Design review of a nanobody against a Bradyrhizobium DUF6894 domain-containing protein

The target was a DUF6894 domain-containing protein from Bradyrhizobium.

Target sequence: MATRYYFDIRNGEELYADRQGIELRDEETAAHEAMQSLLSMANDNPPLDKHNSLAFEVRTDQGPLFQVSLNRGITRR

Starting nanobody, numbered sequentially rather than by an antibody scheme: QLQLVESGGGLVQAGGSMRLSCAASRNIFFYSMGWHRQAPGKQRELVAKIESGIITYADSVKGRFTISRDNTKNTVYLQMNSLKVEDTAVYYCAARRYISGAIYWGQGTQVTVSS

This is the structural model for those sequences.
Amino acid sequence: MATRYYFDIRNGEELYADRQGIELRDEETAAHEAMQSLLSMANDNPPLDKHNSLAFEVRTDQGPLFQVSLNRGITRR
Amino acid sequence: QLQLVESGGGLVQAGGSMRLSCAASRNIFFYSMGWHRQAPGKQRELVAKIESGIITYADSVKGRFTISRDNTKNTVYLQMNSLKVEDTAVYYCAARRYISGAIYWGQGTQVTVSS
Repeated sequence: MATRYYFDIRNGEELYADRQGIELRDEETAAHEAMQSLLSMANDNPPLDKHNSLAFEVRTDQGPLFQVSLNRGITRR
Repeated sequence: QLQLVESGGGLVQAGGSMRLSCAASRNIFFYSMGWHRQAPGKQRELVAKIESGIITYADSVKGRFTISRDNTKNTVYLQMNSLKVEDTAVYYCAARRYISGAIYWGQGTQVTVSS
């Protein structure tokens, strides 16, 4: 049975809600899709500053499940 | 929900240049963007796309066409140089949501290249 997963995008402090979602087989599939898509989206959208974070915040109709995130930055020593 | 509106098409002589624009009704940050075209009597074909930081062109347009995106204007462009009669087609803007989303199409803009 498929479950509808929603993939809200967090770009820094801003959250962009996914109003449509997509039906996926299970949570493992949702996590894999989120990881693959996060890298693709990051590669198409250069960072706005030297330190930023980009994430999918994954939820269902039952509430939040997990987050997949990418942090990009340069730390001077 | 996402609406795409192409512009910039028209009549141009062979060897000329033309730039197509595609304005999006939502932030294109959330979409992989591309251009397709359909000549009379032929199937729609990929012209160019930006996906995963990689730009892909159809072999027939490599070196002549350039795709770009401008997130600040919610717009994607197709610069077409050294145009040929065989480039005559309706050009469609396409957007695909990164996670297994539907592909959204514009209504198309006609490009006609005369000899």

All structures were predicted, and each effect on binding was computed from those models rather than measured.

Step 1 introduced F29W and Y98N into the starting nanobody, giving what was predicted to be a far worse binder. In CDR1, F29 had rested against target M41, N45 and L54. In CDR3, Y98 had lain along target helix residues S40, M41 and D44, with a hydrogen bond to D44. Tryptophan needs more room than phenylalanine, and asparagine offers little of tyrosine's surface, so either could have been responsible. The variant could not be placed reliably on the target, and both mutations were dropped.

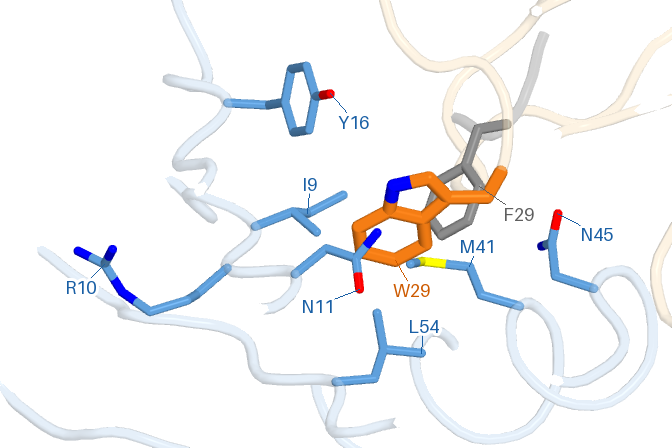
Binder F29W is shown with the old side chain in gray, the new one in orange, and target residues including M41, N45 and L54 in blue. Each close-up shows one of several predicted models, with close polar atoms joined by dashes; the text counts only contacts that most of the models share.

In step 2, the S100P mutation boosted predicted affinity over the starting design. The CDR3 serine had only grazed target I22, whereas proline sat against target helix residue E33. Proline restricts the backbone and may have steadied the loop. There were costs nearby: binder R97 lost its hydrogen bond to the target F7 backbone and its packing against D18, and binder I99 left target A34. This became the best design so far.

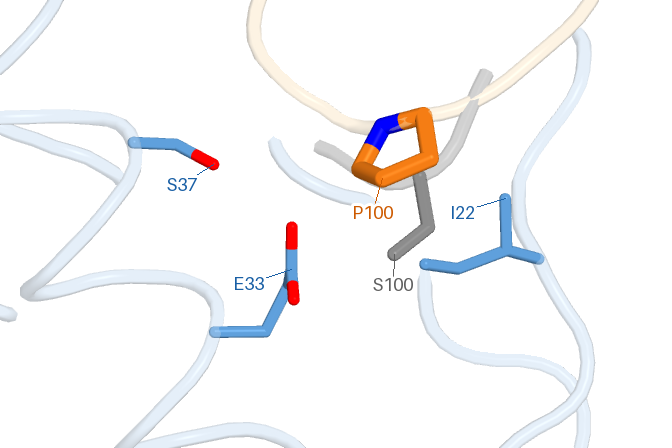
Binder S100P is shown with target I22, E33 and S37.

Step 3 combined F29L with the reversion P100S, which likely favored complex formation further. F29 had contacted target N11, M41, N45 and L54, while leucine kept N45 and turned to strand residues I9 and Y16. Binder N27 now reached target Y16, and binder F30 extended onto target A17 and D18. Restoring serine gave up the contact with target E33. Because the result differed from the start only by F29L, its predicted advantage over the start belonged to leucine, perhaps because it let CDR1 settle against the strands. It became the best design so far.

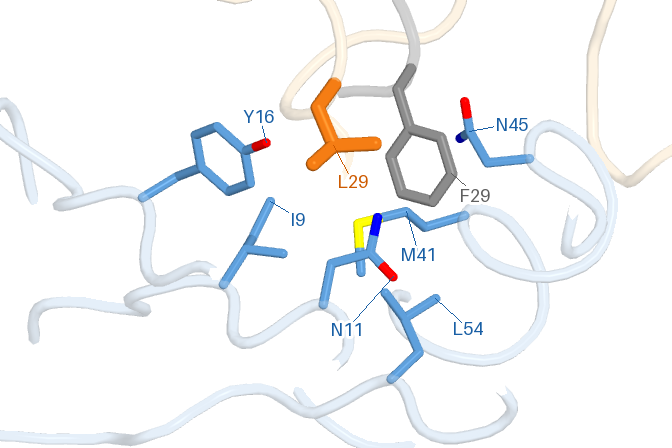
Binder F29L is shown with target I9, N11, Y16, M41, N45 and L54.

Introduced into that design in step 4, L29Y and S32K produced a loss in predicted binding. The nanobody shifted, and tyrosine lay against target M41, N45, H51 and L54, much as phenylalanine had. Binder N27 lost target Y16, and binder F30 lost target A17 and D18, consistent with a ring at position 29 drawing CDR1 out of its favored arrangement. The lysine, also in CDR1, only brushed target S40 and D44, but its share was not isolated. Neither mutation was kept.

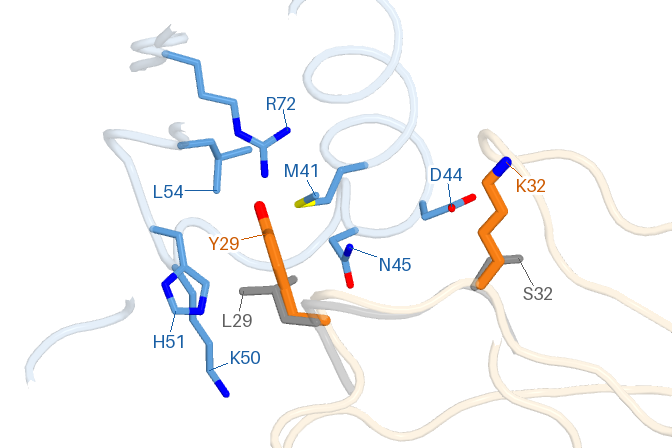
Binder L29Y and S32K are shown near target M41, D44, N45, H51 and L54, with the old binder laid onto the new pose.

For G53R with R97N, in step 5, the predicted call was greatly weakened binding. The backbone of G53 in CDR2 had hydrogen-bonded to target D44. R97 in CDR3 had held a target loop through a salt bridge to D18, packing against Q20 and a hydrogen bond to the G21 backbone. Asparagine has neither the charge nor the reach of arginine, but no dependable complex emerged to show which change mattered. The step 3 design stood.

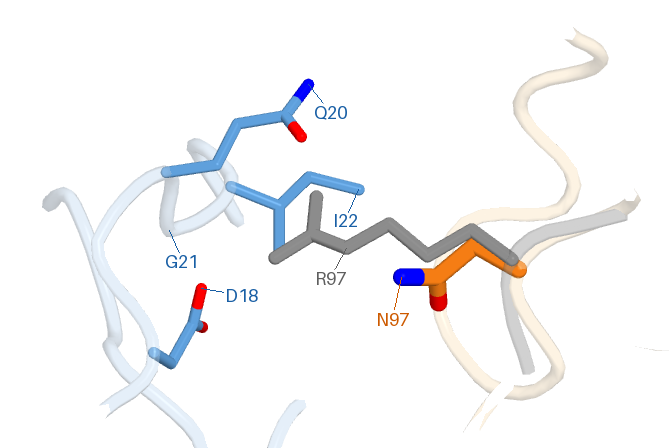
Binder R97N is shown with target D18, Q20, G21 and I22, with the variant laid onto the earlier design's pose.

Step 6, F30G with Y98W, was predicted to give a worse binder. F30 had covered target I9, Y16, A17 and D18, and glycine left only faint contact with I9 and M41. Tryptophan stayed against target S40 and M41 but lacked the hydrogen bonds that Y98 had made to target S37 and D44. New contacts, including a salt bridge from binder R69 to target D44, apparently did not compensate, and the pair was set aside.

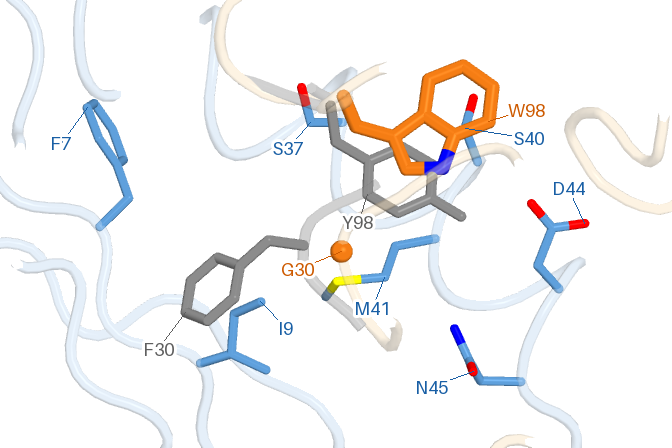
Binder Y98W and F30G are shown with target residues including I9, S37, S40, M41 and D44.

In step 7, the G53D mutation alone severely compromised predicted affinity and was rejected. The model gave no trustworthy arrangement, so the reason can only be inferred from the earlier backbone hydrogen bond to target D44. Aspartate would bring a negative charge close to that acidic residue, and any side chain might crowd the site or strain a backbone shape suited to glycine.

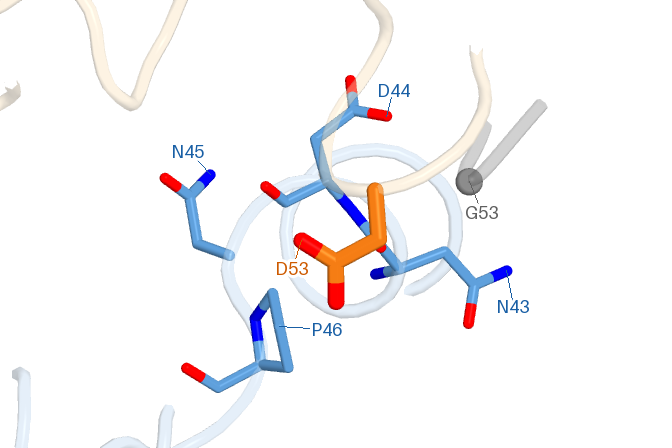
Binder G53D is shown with target N43, D44, N45 and P46, with the variant laid onto the earlier design's pose.

S32R, in step 8, was predicted to strongly disfavor complex formation. Serine had made only marginal contact with target D44, and arginine formed a hydrogen bond to target S40. However, binder N27 lost target Y16, and binder L29 came away from target I9 and Y16. Accommodating the long side chain seems to have cost more in CDR1 packing than the new bond returned, and serine was retained.

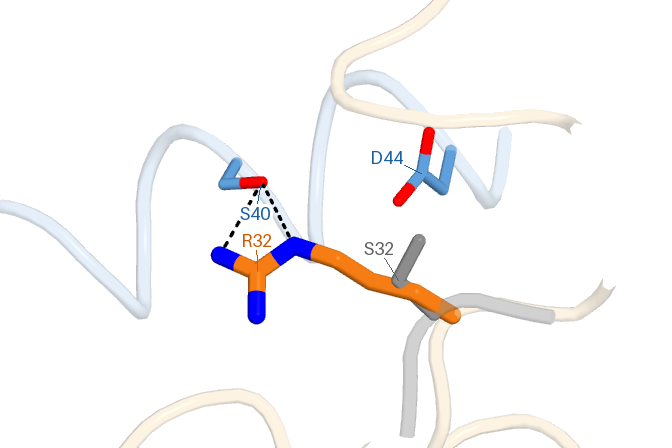
Binder S32R is shown with target S40 and D44.

Added to the best design so far in step 9, E51R and I99T produced a large loss in modelled binding. Binder position 51, in CDR2, skimmed target D44 before and after, and threonine met target F7 and F56 just as isoleucine had, so the direct contacts explained little. A smaller, polar side chain may suit those aromatic rings poorly. Binder R97 also slipped from target Q20 and G21, and binder F30 from target A17. Both mutations were discarded.

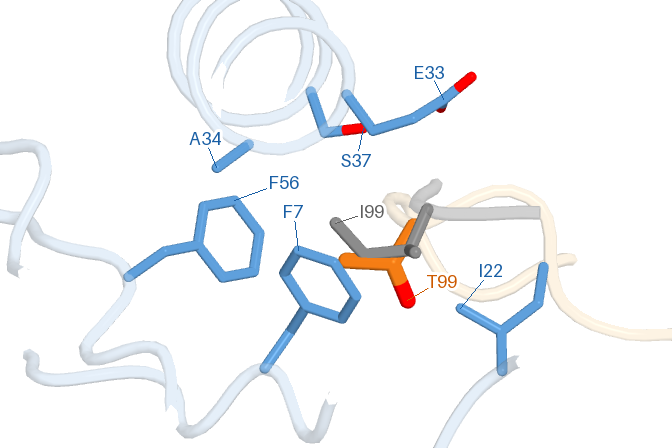
Binder I99T is shown with target residues including F7, I22 and F56.

Step 10 tested F30L alone, and predicted binding was weakened relative to the best design so far. Leucine kept target I9 and Y16 but did not extend to A17 and D18, and the neighboring binder L29 lost its own contact with I9 and Y16. Hydrophobic character alone appeared insufficient here, with the broad ring needed to span both strand and loop. Phenylalanine stayed.

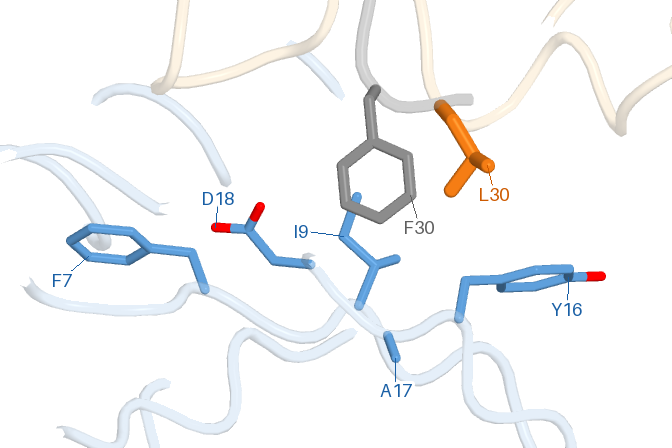
Binder F30L is shown with target F7, I9, Y16, A17 and D18.

Step 11 paired E51F with R97F and gave a far worse binder in the prediction, with no reliable placement on the target. E51 had hardly engaged target D44, whereas R97 had formed the salt bridge to target D18, which phenylalanine cannot make. That loss is the more obvious suspect, although the mutations were not separated. Neither was carried forward.

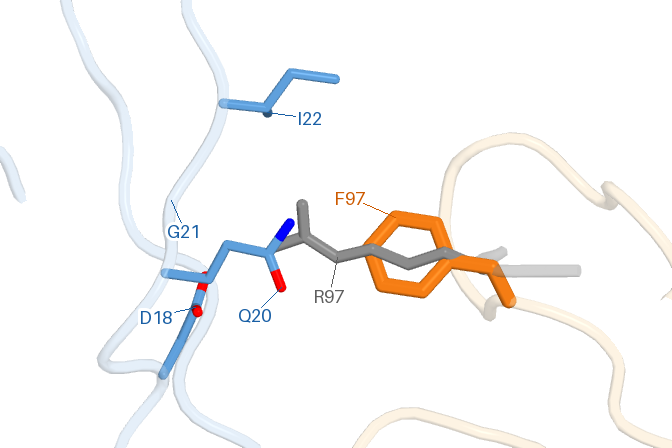
Binder R97F is shown with target D18, Q20, G21 and I22.

In step 12, the E51R and Y98R mutations sharply reduced computed affinity. An arginine might have been expected to pair with target D44, but neither did. Binder R51 had no lasting contact, and R98 lay against target Q36 in place of the tyrosine's contacts with target S37, S40, M41 and D44. Binder I99 also lost target F56, suggesting that the disturbance spread along CDR3. The variant was dropped.

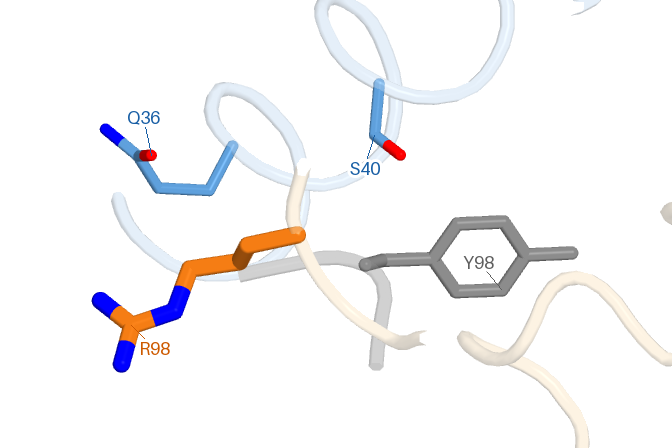
Binder Y98R is shown with target Q36 and S40, with the old binder laid onto the new pose.

E51K with Y104D, in step 13, likely disfavored complex formation. Lysine remained at the fringe of target S40 and D44. In CDR3, Y104 had hydrogen-bonded to target Q20, and the shorter aspartate found no stable partner. Binder F30 also lost target A17. The missing hydrogen bond offers a plausible explanation, though the charge reversal at position 51 may have contributed. The step 3 design remained in place.

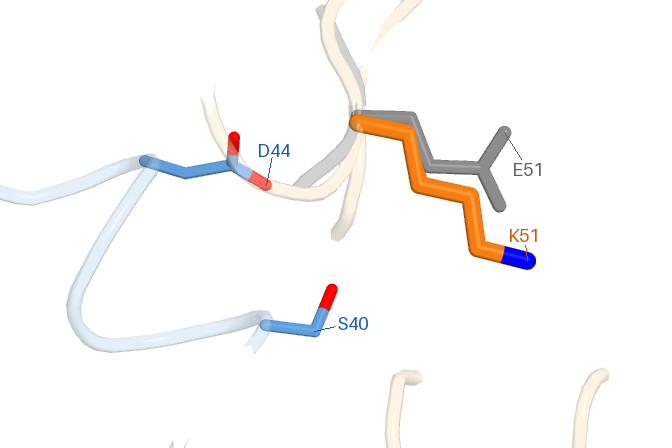
Binder E51K is shown with target S40 and D44.

Made together in step 14, F30L and R97H caused a large drop in predicted binding, and the complex could not be modelled with confidence. F30L alone had been less damaging, which pointed to a further cost from histidine in this combination. Short and mostly uncharged at neutral pH, histidine would be a poor substitute in the salt bridge with target D18. Both were rejected.

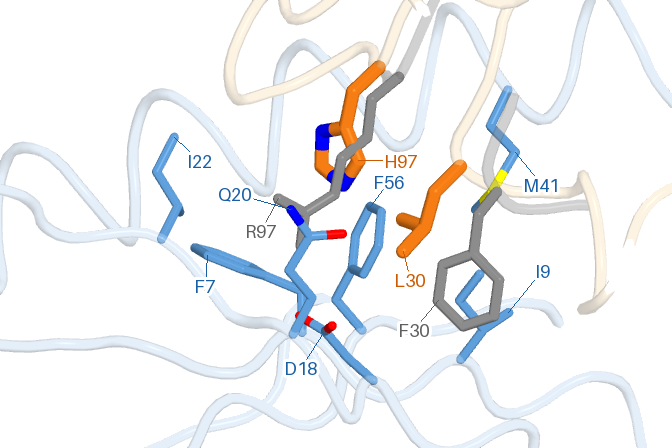
Binder F30L and R97H are shown with target residues including F7, I9, D18 and Q20.

For I55T with R97N, in step 15, the computed call was much weaker binding, and no credible bound structure was obtained. I55 in CDR2 had made no persistent contact with the target, so suspicion again fell on removing arginine from target D18, Q20 and G21. An indirect effect of threonine could not be excluded, and the best design so far was unchanged.

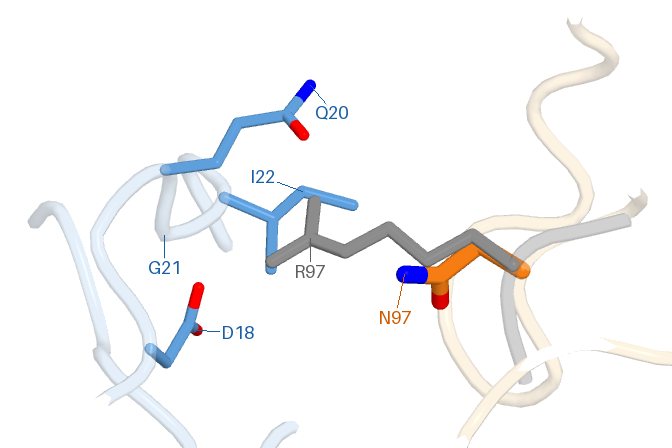
Binder R97N is shown beside target D18, Q20, G21 and I22, with the variant superimposed on the earlier design's pose.

Step 16, N27Y with S52D, was predicted to give a better binder. The contacts did not reveal why: binder position 27 still lay against target Y16, and position 52 kept its hydrogen bond to target S40 and its backbone hydrogen bond to target D44. Tyrosine may offer Y16 a broader surface, and aspartate may accept a stronger hydrogen bond from S40, but neither could be credited alone. Both were carried into the new best design so far.

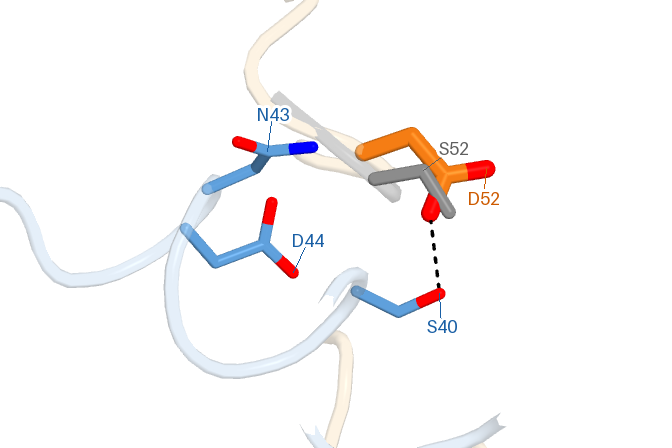
Binder S52D is shown with target S40, N43 and D44.

In step 17, the L29I and F30K mutations heavily compromised that design's predicted affinity, leaving its position on the target uncertain. Binder L29 and F30 had together covered target I9 and Y16. Lysine would put a charge on this largely nonpolar patch, while isoleucine branches closer to the backbone than leucine and might fit differently. Neither was kept.

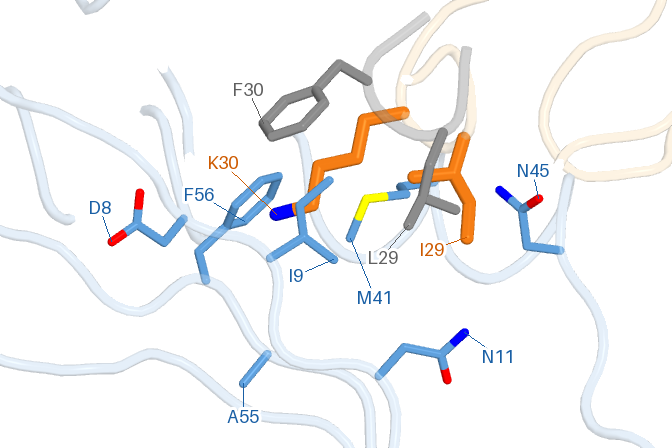
Binder F30K and L29I are shown near target I9, N11, M41 and N45, with the variant laid onto the earlier design's pose.

L29I with F30L, in step 18, was expected to disfavor complex formation strongly. Isoleucine retained target Y16 and N45 but lost I9, and leucine retained only target I9, giving up Y16, A17 and D18. Both side chains were still hydrophobic, which suggested that shape mattered at this patch. The pair was dropped.

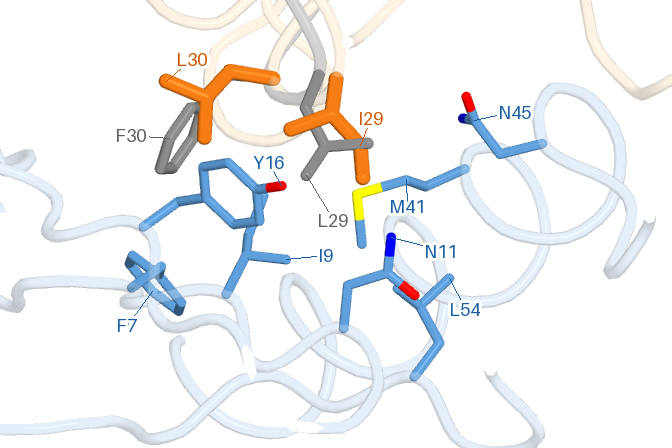
Binder L29I and F30L are shown with target residues including I9, Y16, M41 and N45.

The best design overall came from step 16 and carried N27Y, F29L and S52D. It was predicted to bind far better than the start, and its interface was modelled with confidence.

Final sequence: QLQLVESGGGLVQAGGSMRLSCAASRYILFYSMGWHRQAPGKQRELVAKIEDGIITYADSVKGRFTISRDNTKNTVYLQMNSLKVEDTAVYYCAARRYISGAIYWGQGTQVTVSS

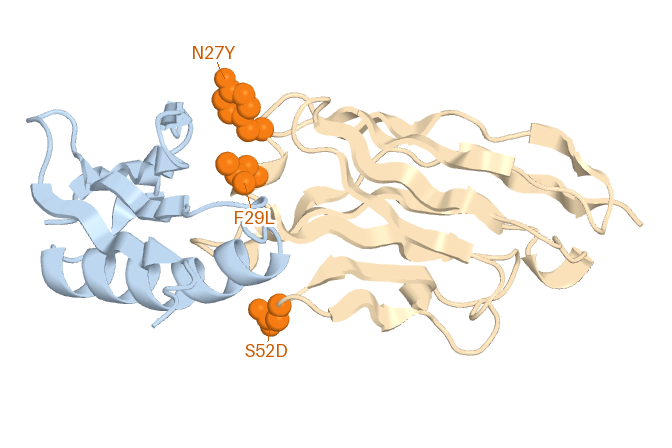
The whole final complex is shown with the target in pale blue, the binder in pale orange, and the side chains that differ from the start as orange spheres.

The predictions favored a binder that covers the target's I9 and Y16 patch with CDR1, using leucine at position 29 and phenylalanine at 30. Along the target helix, they favored a tyrosine at binder position 98 that both packs and hydrogen-bonds, and glycine at 53 beside target D44. Binder Y27 and D52, facing target Y16 and S40, were supported only as a pair. CDR3 did best with arginine at 97 for target D18, isoleucine at 99 against target F7 and F56, and tyrosine at 104 reaching target Q20, although these positions, like 98, were changed only alongside others. Proline at 100 helped the starting design but was never tried with L29.

On the same predictions, the things to avoid in the binder were an aromatic ring at 29, a smaller or charged residue at 30, a long basic side chain at 32, replacement of G53, and loss of R97 or Y98. No variant that added positive charge near target D44 improved predicted binding.